Engineer: This site on a carboxypeptidase regulatory-like domain-containing protein from Burkholderiaceae mixes exposed backbone, hydrophobic side chains and charges. How can a minibinder cover the greasy parts while satisfying the polar ones?

The target is: MQKYVNSVAATNGIPIAGASVQVNNYPAGTPATIYSDNGVTVAANPLTTDGSGNFSFYAADGRYQLVISGFNIQLATVNDIMLVDVLPADLPTALPGSSGKLWNNGGTVSVS

The starting binder is: GYQLFAWRDKGNLRFRIIDENGNEYQFRLKGFKIDLSPEEARIAGIILAKEYIDDVENESDFDRIEIELD

A model of the two together, with the target as the first chain:
């Protein structure tokens, strides 16, 4: 699963520590399961930004929404954060008949 | 428009695409041997964007494309 990293700052660019970052499944809006590592340790949701306004989480392939709140923050929503791993099994194993396609050329990713 | 960034991460090739509204799309080519040139990586990122992002039709939809393979 992928690690998502970002930060929270005020409109004037000052980092906001201690902000709440709720990670939801998008578009459903239900709380997502997130991890503090590559899928072993379930992380708290919502997350809290660190002293530099940073946060991160690991999640399975999917679409996510962030709901950000905190002291002196108007509620902010970031919709449609998409995380996708593309694996060898997801691609054709033979040269596609048309140009501009990704394919799995014997374990090497290639462009047709 | 969109912004496209590509880089290597621990032997994987990663892409980050950001739209004007702050929506974000992250793709990782995982489990492949990566032997793409910078131009091929650029094309790969556009292919993935076109597949997963409804409004992306071609390269002209991107305001910025940055490929860092080194």
């Amino acid at each position: 699963m992928q690690k998502y990293v970002n930060s929270v700052a005020a409109t004037n660019g000052i980092p906001i520590a201690g902000a709440s970052v709720q990670v939801n499944n998008y578009p459903a809006g239900t709380p997502a399961t997130i991890y503090s590592d590559n899928g072993v340790t379930v992380a708290a949701n919502p997350l809290t930004t660190d002293g530099s306004g940073n946060f991160s989480f690991y999640a399975a392939d999917g679409r996510y929404q962030l709901v950000i709140s905190g002291f002196n923050i108007q509620l902010a929503t970031v919709n449609d954060i998409m995380l996708v791993d593309v694996l060898p099994a997801d691609l054709p194993t033979a040269l596609p008949g048309s140009s501009g396609k990704l394919w799995n050329n014997g374990g090497t990713v290639s462009v047709s | 428009g969109y912004q496209l960034f590509a880089w290597r991460d621990k032997g994987n090739l990663r892409f980050r695409i950001i739209d004007e509204n702050g929506n974000e799309y992250q793709f990782r080519l995982k489990g492949f041997k990566i032997d793409l040139s910078p131009e091929e990586a650029r094309i790969a990122g556009i292919i993935l964007a076109k597949e997963y992002i409804d409004d992306v039709e071609n390269e002209s939809d991107f305001d910025r494309i940055e490929i860092e393979l080194d």

Analyst: Every structure here, and every gain, loss or lack of change in binding, is computed rather than measured.

Engineer: The first trial combines binder mutations Y25I and K33L. What happens?

Analyst: Tyr25 hydrogen-bonds to target Asp80 and rests on Met82; loop residue Lys33 pairs its backbone with target Gly107 and Val109 and touches Thr108. Predicted affinity falls sharply. No reliable complex emerges, so neither mutation can be singled out.

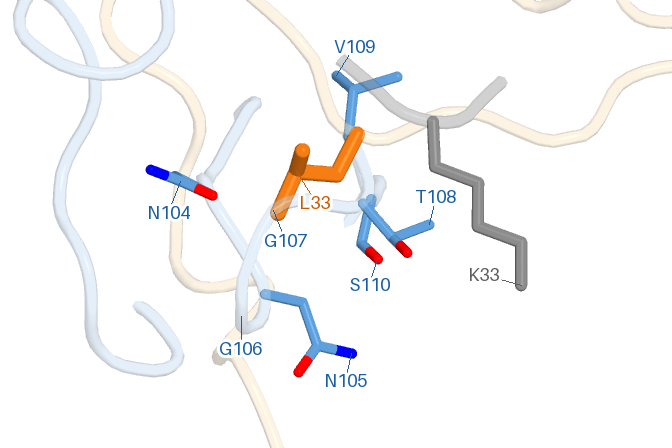
K33L overlaid on the earlier pose near target Gly107, Thr108 and Val109, with the old side chain gray, the new orange and the target blue. The close-ups each come from a single predicted structure, whose polar contacts are dashed; the description keeps to bonds found in a majority of the models.

Engineer: What about K30S with F32S, in that loop?

Analyst: Lys30 touches target Leu87, and Phe32 nestles among target Leu87, Pro88, Leu91, Asn104 and Val109. Predicted affinity is lower. The serines hydrogen-bond to target Asp85 and the Gly107 backbone, probably poor compensation for lost hydrophobic packing.

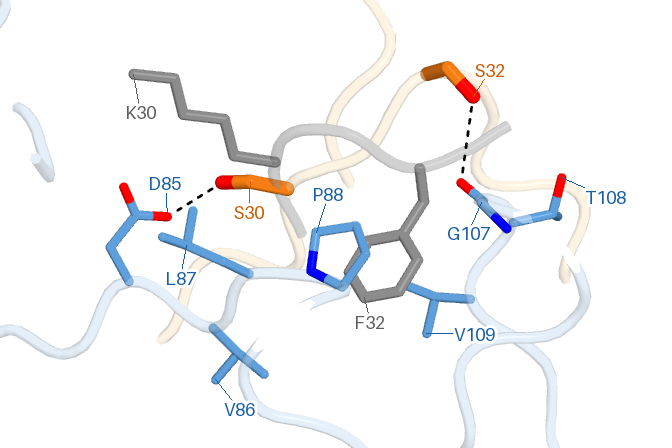
K30S and F32S beside target Asp85, Leu87 and Gly107.

Engineer: And Q3H with K30Y?

Analyst: Gln3, in the first strand, has no lasting target contact; Lys30 meets target Leu87 and the Val86 backbone. Predicted affinity is about unchanged. His3 stays uninvolved and Tyr30 keeps both contacts, which apparently need no lysine.

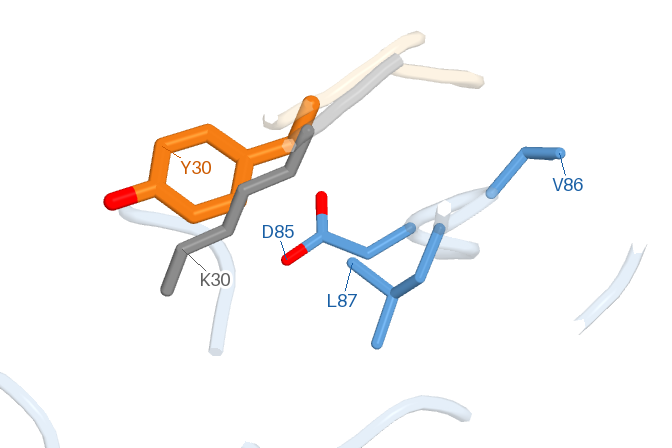
K30Y beside target Val86 and Leu87.

Engineer: How do R28E and F32N fare?

Analyst: Arg28, in the third strand, forms a salt bridge with target Asp85, while Phe32 covers the hydrophobic patch. The predicted effect is strongly negative, with no dependable binding arrangement. Charge repulsion and lost packing are both plausible causes.

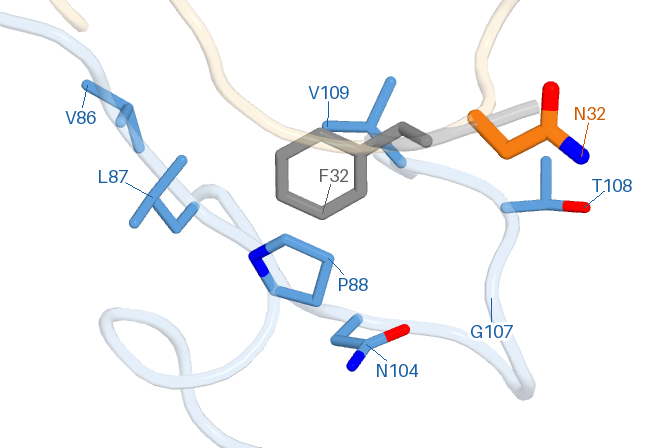
F32N overlaid on the earlier pose near target Leu87, Pro88 and Val109.

Engineer: Suppose F32M accompanies I47S?

Analyst: Phe32 occupies that patch, and Ile47, on the binder's helix, lies against target Gly100, Lys101 and Leu102. Predicted affinity holds level, leaving the starting design as the incumbent. Met32 retains most of the ring's contacts, suggesting another large hydrophobe can serve. Ser47 hydrogen-bonds to the target's Gly100 backbone.

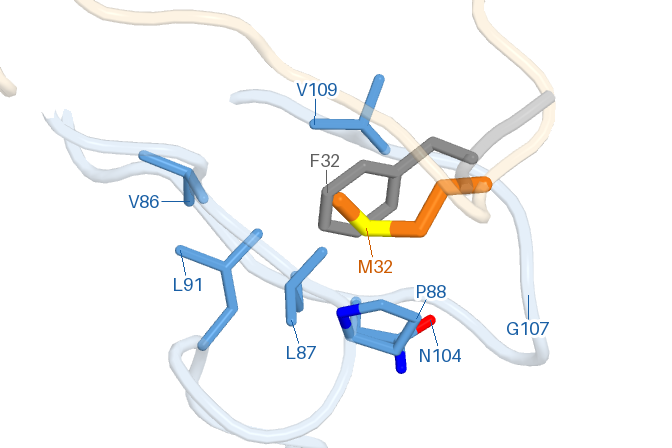
F32M among target Leu87, Pro88, Leu91 and Asn104.

Engineer: What does E24Q do alone?

Analyst: Glu24, in the third strand, hydrogen-bonds to target Tyr4, touches Ile81 and pairs with the Asp80 and Met82 backbone. Predicted affinity rises, making this the incumbent. Gln24 keeps those contacts, while binder Arg16 now reaches target Tyr4 and Val5, and binder Gln26 gains a hydrogen bond to target Gln2 as binder Arg14 loses one. Removing a negative charge near target Asp80 may relieve repulsion.

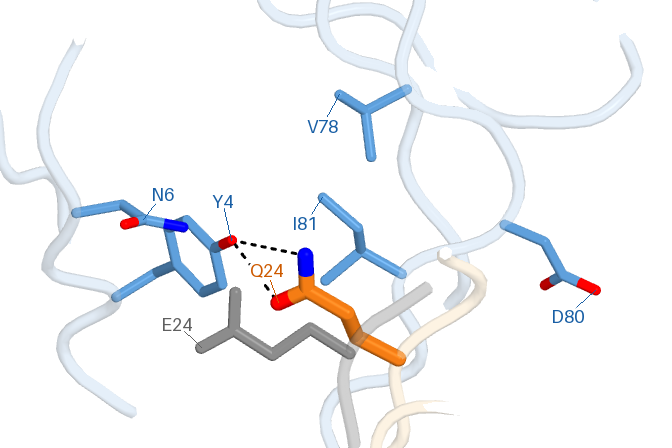
E24Q beside target Tyr4, Asp80 and Ile81.

Engineer: And Q24E together with I47E?

Analyst: Gln24 contacts target Tyr4 and Ile81; Ile47 contacts target Gly100 through Leu102. The pair is expected to reduce affinity. Glu47 forms a salt bridge with target Lys101, but the recent gains at binder Arg16 and Gln26 vanish. Since the previous trial isolates position 24, the reversion is the likely cause.

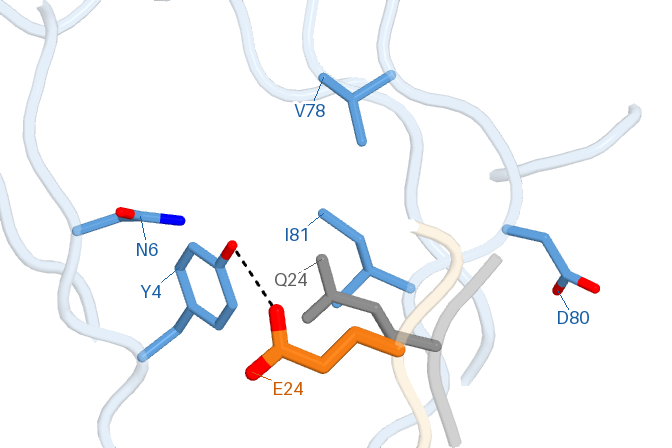
Q24E beside target Tyr4, Asp80 and Ile81.

Engineer: What about D9H together with I47E?

Analyst: Asp9, in the first strand, has no persistent target partner, and Ile47 sits as before. Predicted affinity is higher, and both mutations join Gln24 in the incumbent. Glu47 again pairs with target Lys101, and binder Ile43 and Ala44 meet target Gly100 and Leu102. Charge complementarity may help, but His9 could contribute despite making no steady contact.

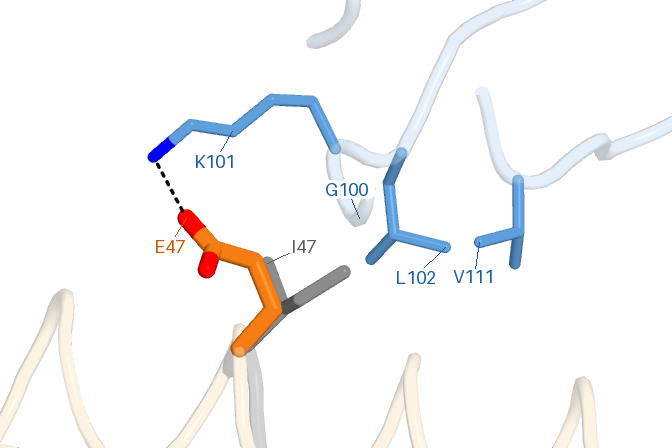
I47E beside target Gly100, Lys101 and Leu102.

Engineer: How does K30Y behave by itself?

Analyst: Lys30 now lies against target Asp85 and Leu87, with its backbone bonded to Val86. The predicted effect is neutral, so lysine stays. Tyr30 preserves the backbone bond and the contact with target Leu87, which seems sufficient.

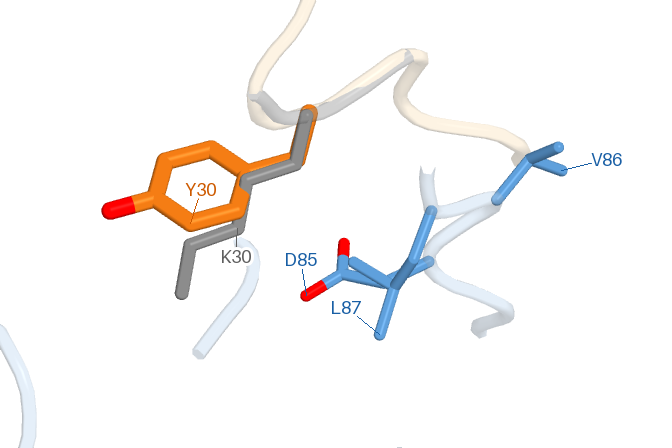
K30Y beside target Asp85, Val86 and Leu87.

Engineer: And R28A?

Analyst: Arg28 forms its salt bridge with target Asp85, hydrogen-bonds to the Met1 backbone and touches Gln2. Predicted affinity hardly moves, and the incumbent stands. Ala28 maintains backbone pairing with target Val84 and Val86. Binder Lys30 takes over the bonds to target Asp85 and Met1, which probably cushions the loss.

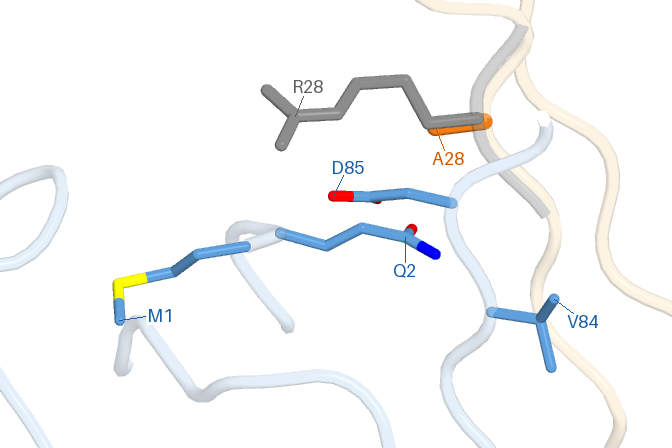
R28A beside target Met1, Gln2 and Asp85.

Engineer: What if R14Y accompanies R28A?

Analyst: Arg14, in the second strand, only grazes target Gln2; Arg28 has the partners just described. The predicted effect is positive, and both mutations are carried forward. Tyr14 lies against target Gln2 and hydrogen-bonds to the Lys3 backbone, while binder His9 now touches that lysine. Because R28A alone is neutral, the tyrosine probably supplies the gain, combining a packing surface with a hydroxyl.

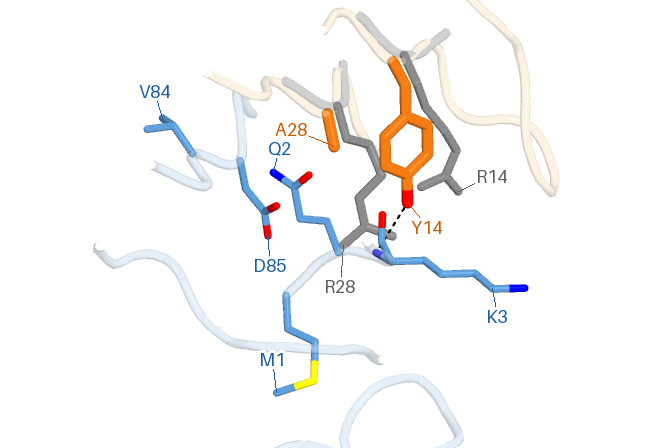
R14Y and R28A near target Gln2, Lys3 and Asp85.

Engineer: What follows from R16V, on the second strand?

Analyst: Arg16 rests on target Tyr4 and hydrogen-bonds to the Val5 backbone. Predicted affinity is far lower. Val16 makes no lasting contact, and binder His9 and Tyr14 lose theirs too. Valine is presumably too short to replace an arginine that helps hold this whole region together.

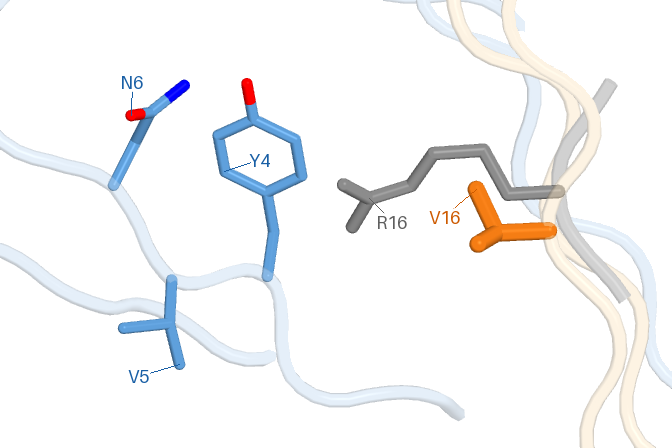
R16V beside target Tyr4, Val5 and Asn6.

Engineer: How do K30S and F32S fare in this incumbent?

Analyst: Lys30 now bonds to target Met1 and Asp85, and Phe32 still covers the patch around target Pro88. Predicted affinity falls steeply. There is no trustworthy complex to inspect, though two small polar residues would plausibly sacrifice both charge pairing and hydrophobic burial.

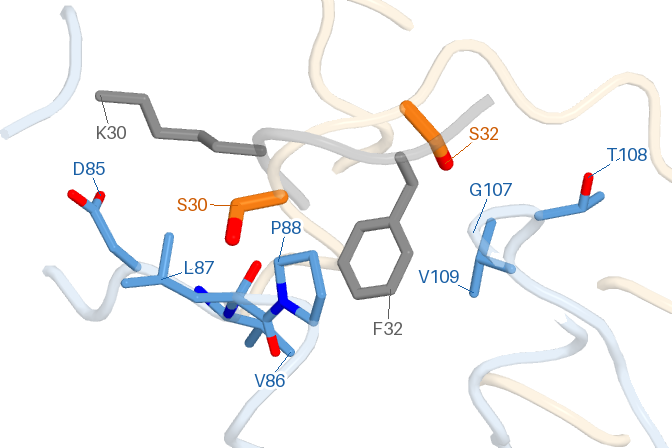
K30S and F32S overlaid on the earlier pose near target Asp85, Leu87 and Pro88.

Engineer: What about H9Y with Q26I?

Analyst: His9 touches target Lys3. Gln26, in the third strand, hydrogen-bonds to target Gln2 and the Lys3 backbone. This pair is expected to reduce affinity greatly. Tyr9 keeps its contact, and Ile26 lies against target Gln2, Tyr4 and Leu83, but binder Tyr14 and Arg16 lose their hydrogen bonds. Removing the glutamine amide may disrupt a polar network, although neither mutation is isolated.

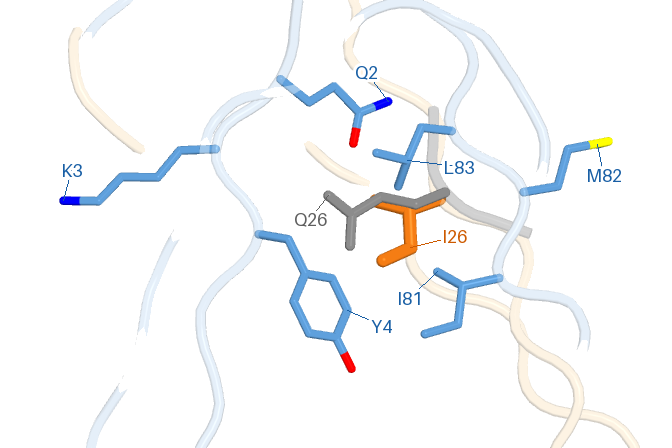
Q26I among target Gln2, Lys3, Tyr4 and Leu83.

Engineer: And G22M with E47Y?

Analyst: Gly22, in the third strand, skims target Val78 and Asn79; Glu47 pairs with target Lys101. Predicted affinity stays similar, so neither mutation is adopted. Met22 remains peripheral, while Tyr47 leans on target Lys101 and Leu102, perhaps replacing the salt bridge with comparable packing.

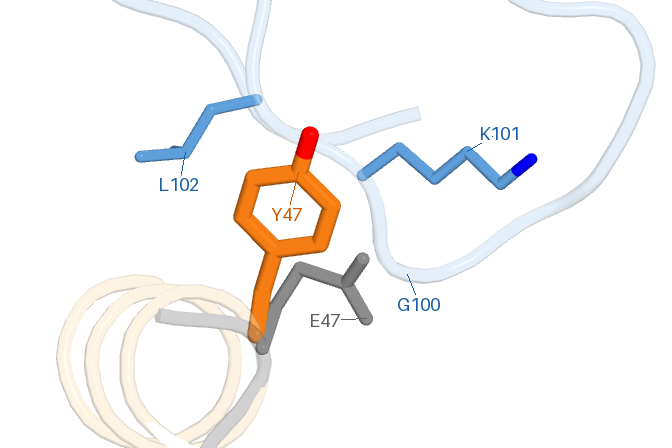
E47Y beside target Lys101 and Leu102.

Engineer: What does K30S do alone?

Analyst: Lys30 bonds to target Met1, Asp85 and Val86. Predicted affinity is essentially unchanged, and the incumbent remains. Ser30 keeps only the backbone bond to target Val86. The salt bridge therefore looks dispensable, pointing to F32S as the main liability in the double-serine trials.

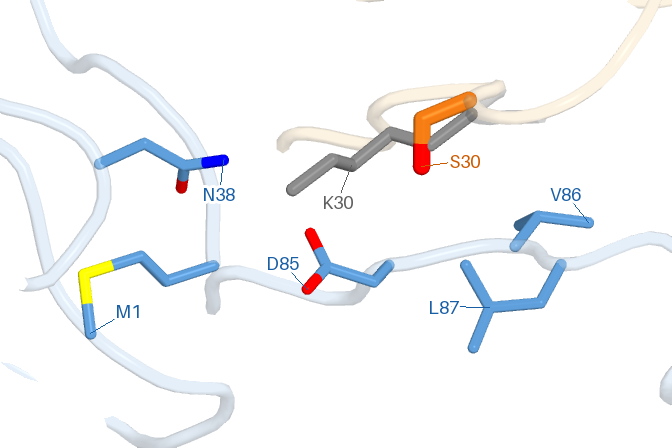
K30S beside target Met1, Asp85 and Val86.

Engineer: Which design comes out best overall?

Analyst: The one carrying D9H, R14Y, E24Q, R28A and I47E, with a confidently modelled interface and far higher predicted affinity than the start.

Its sequence is: GYQLFAWRHKGNLYFRIIDENGNQYQFALKGFKIDLSPEEARIAGIELAKEYIDDVENESDFDRIEIELD

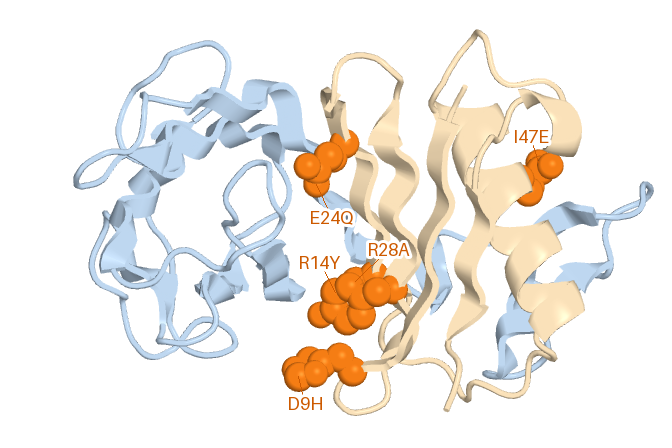
The final complex, with the target pale blue, the binder pale orange and side chains that differ from the start as orange spheres.

Engineer: So what does this target want from a binder?

Analyst: The predictions favor backbone pairing from binder positions 24 to 30 along target Asp80 to Val86, with binder Tyr25, Phe27 and Leu29 covering hydrophobic side chains. They also favor a large hydrophobe at binder position 32, neutral glutamine at 24, long-reaching arginine at 16, tyrosine at 14 and probably glutamine at 26.

Binder positions 28 and 30 tolerate some very different side chains while their backbone bonds persist. Glutamate at 47 complements target Lys101, though tyrosine appears workable. The things to avoid are a small polar residue at 32, a negative charge at 24 and a short hydrophobe at 16. The pairs Y25I with K33L, R28E with F32N, and H9Y with Q26I are also disfavored, though each mutation's share remains unresolved.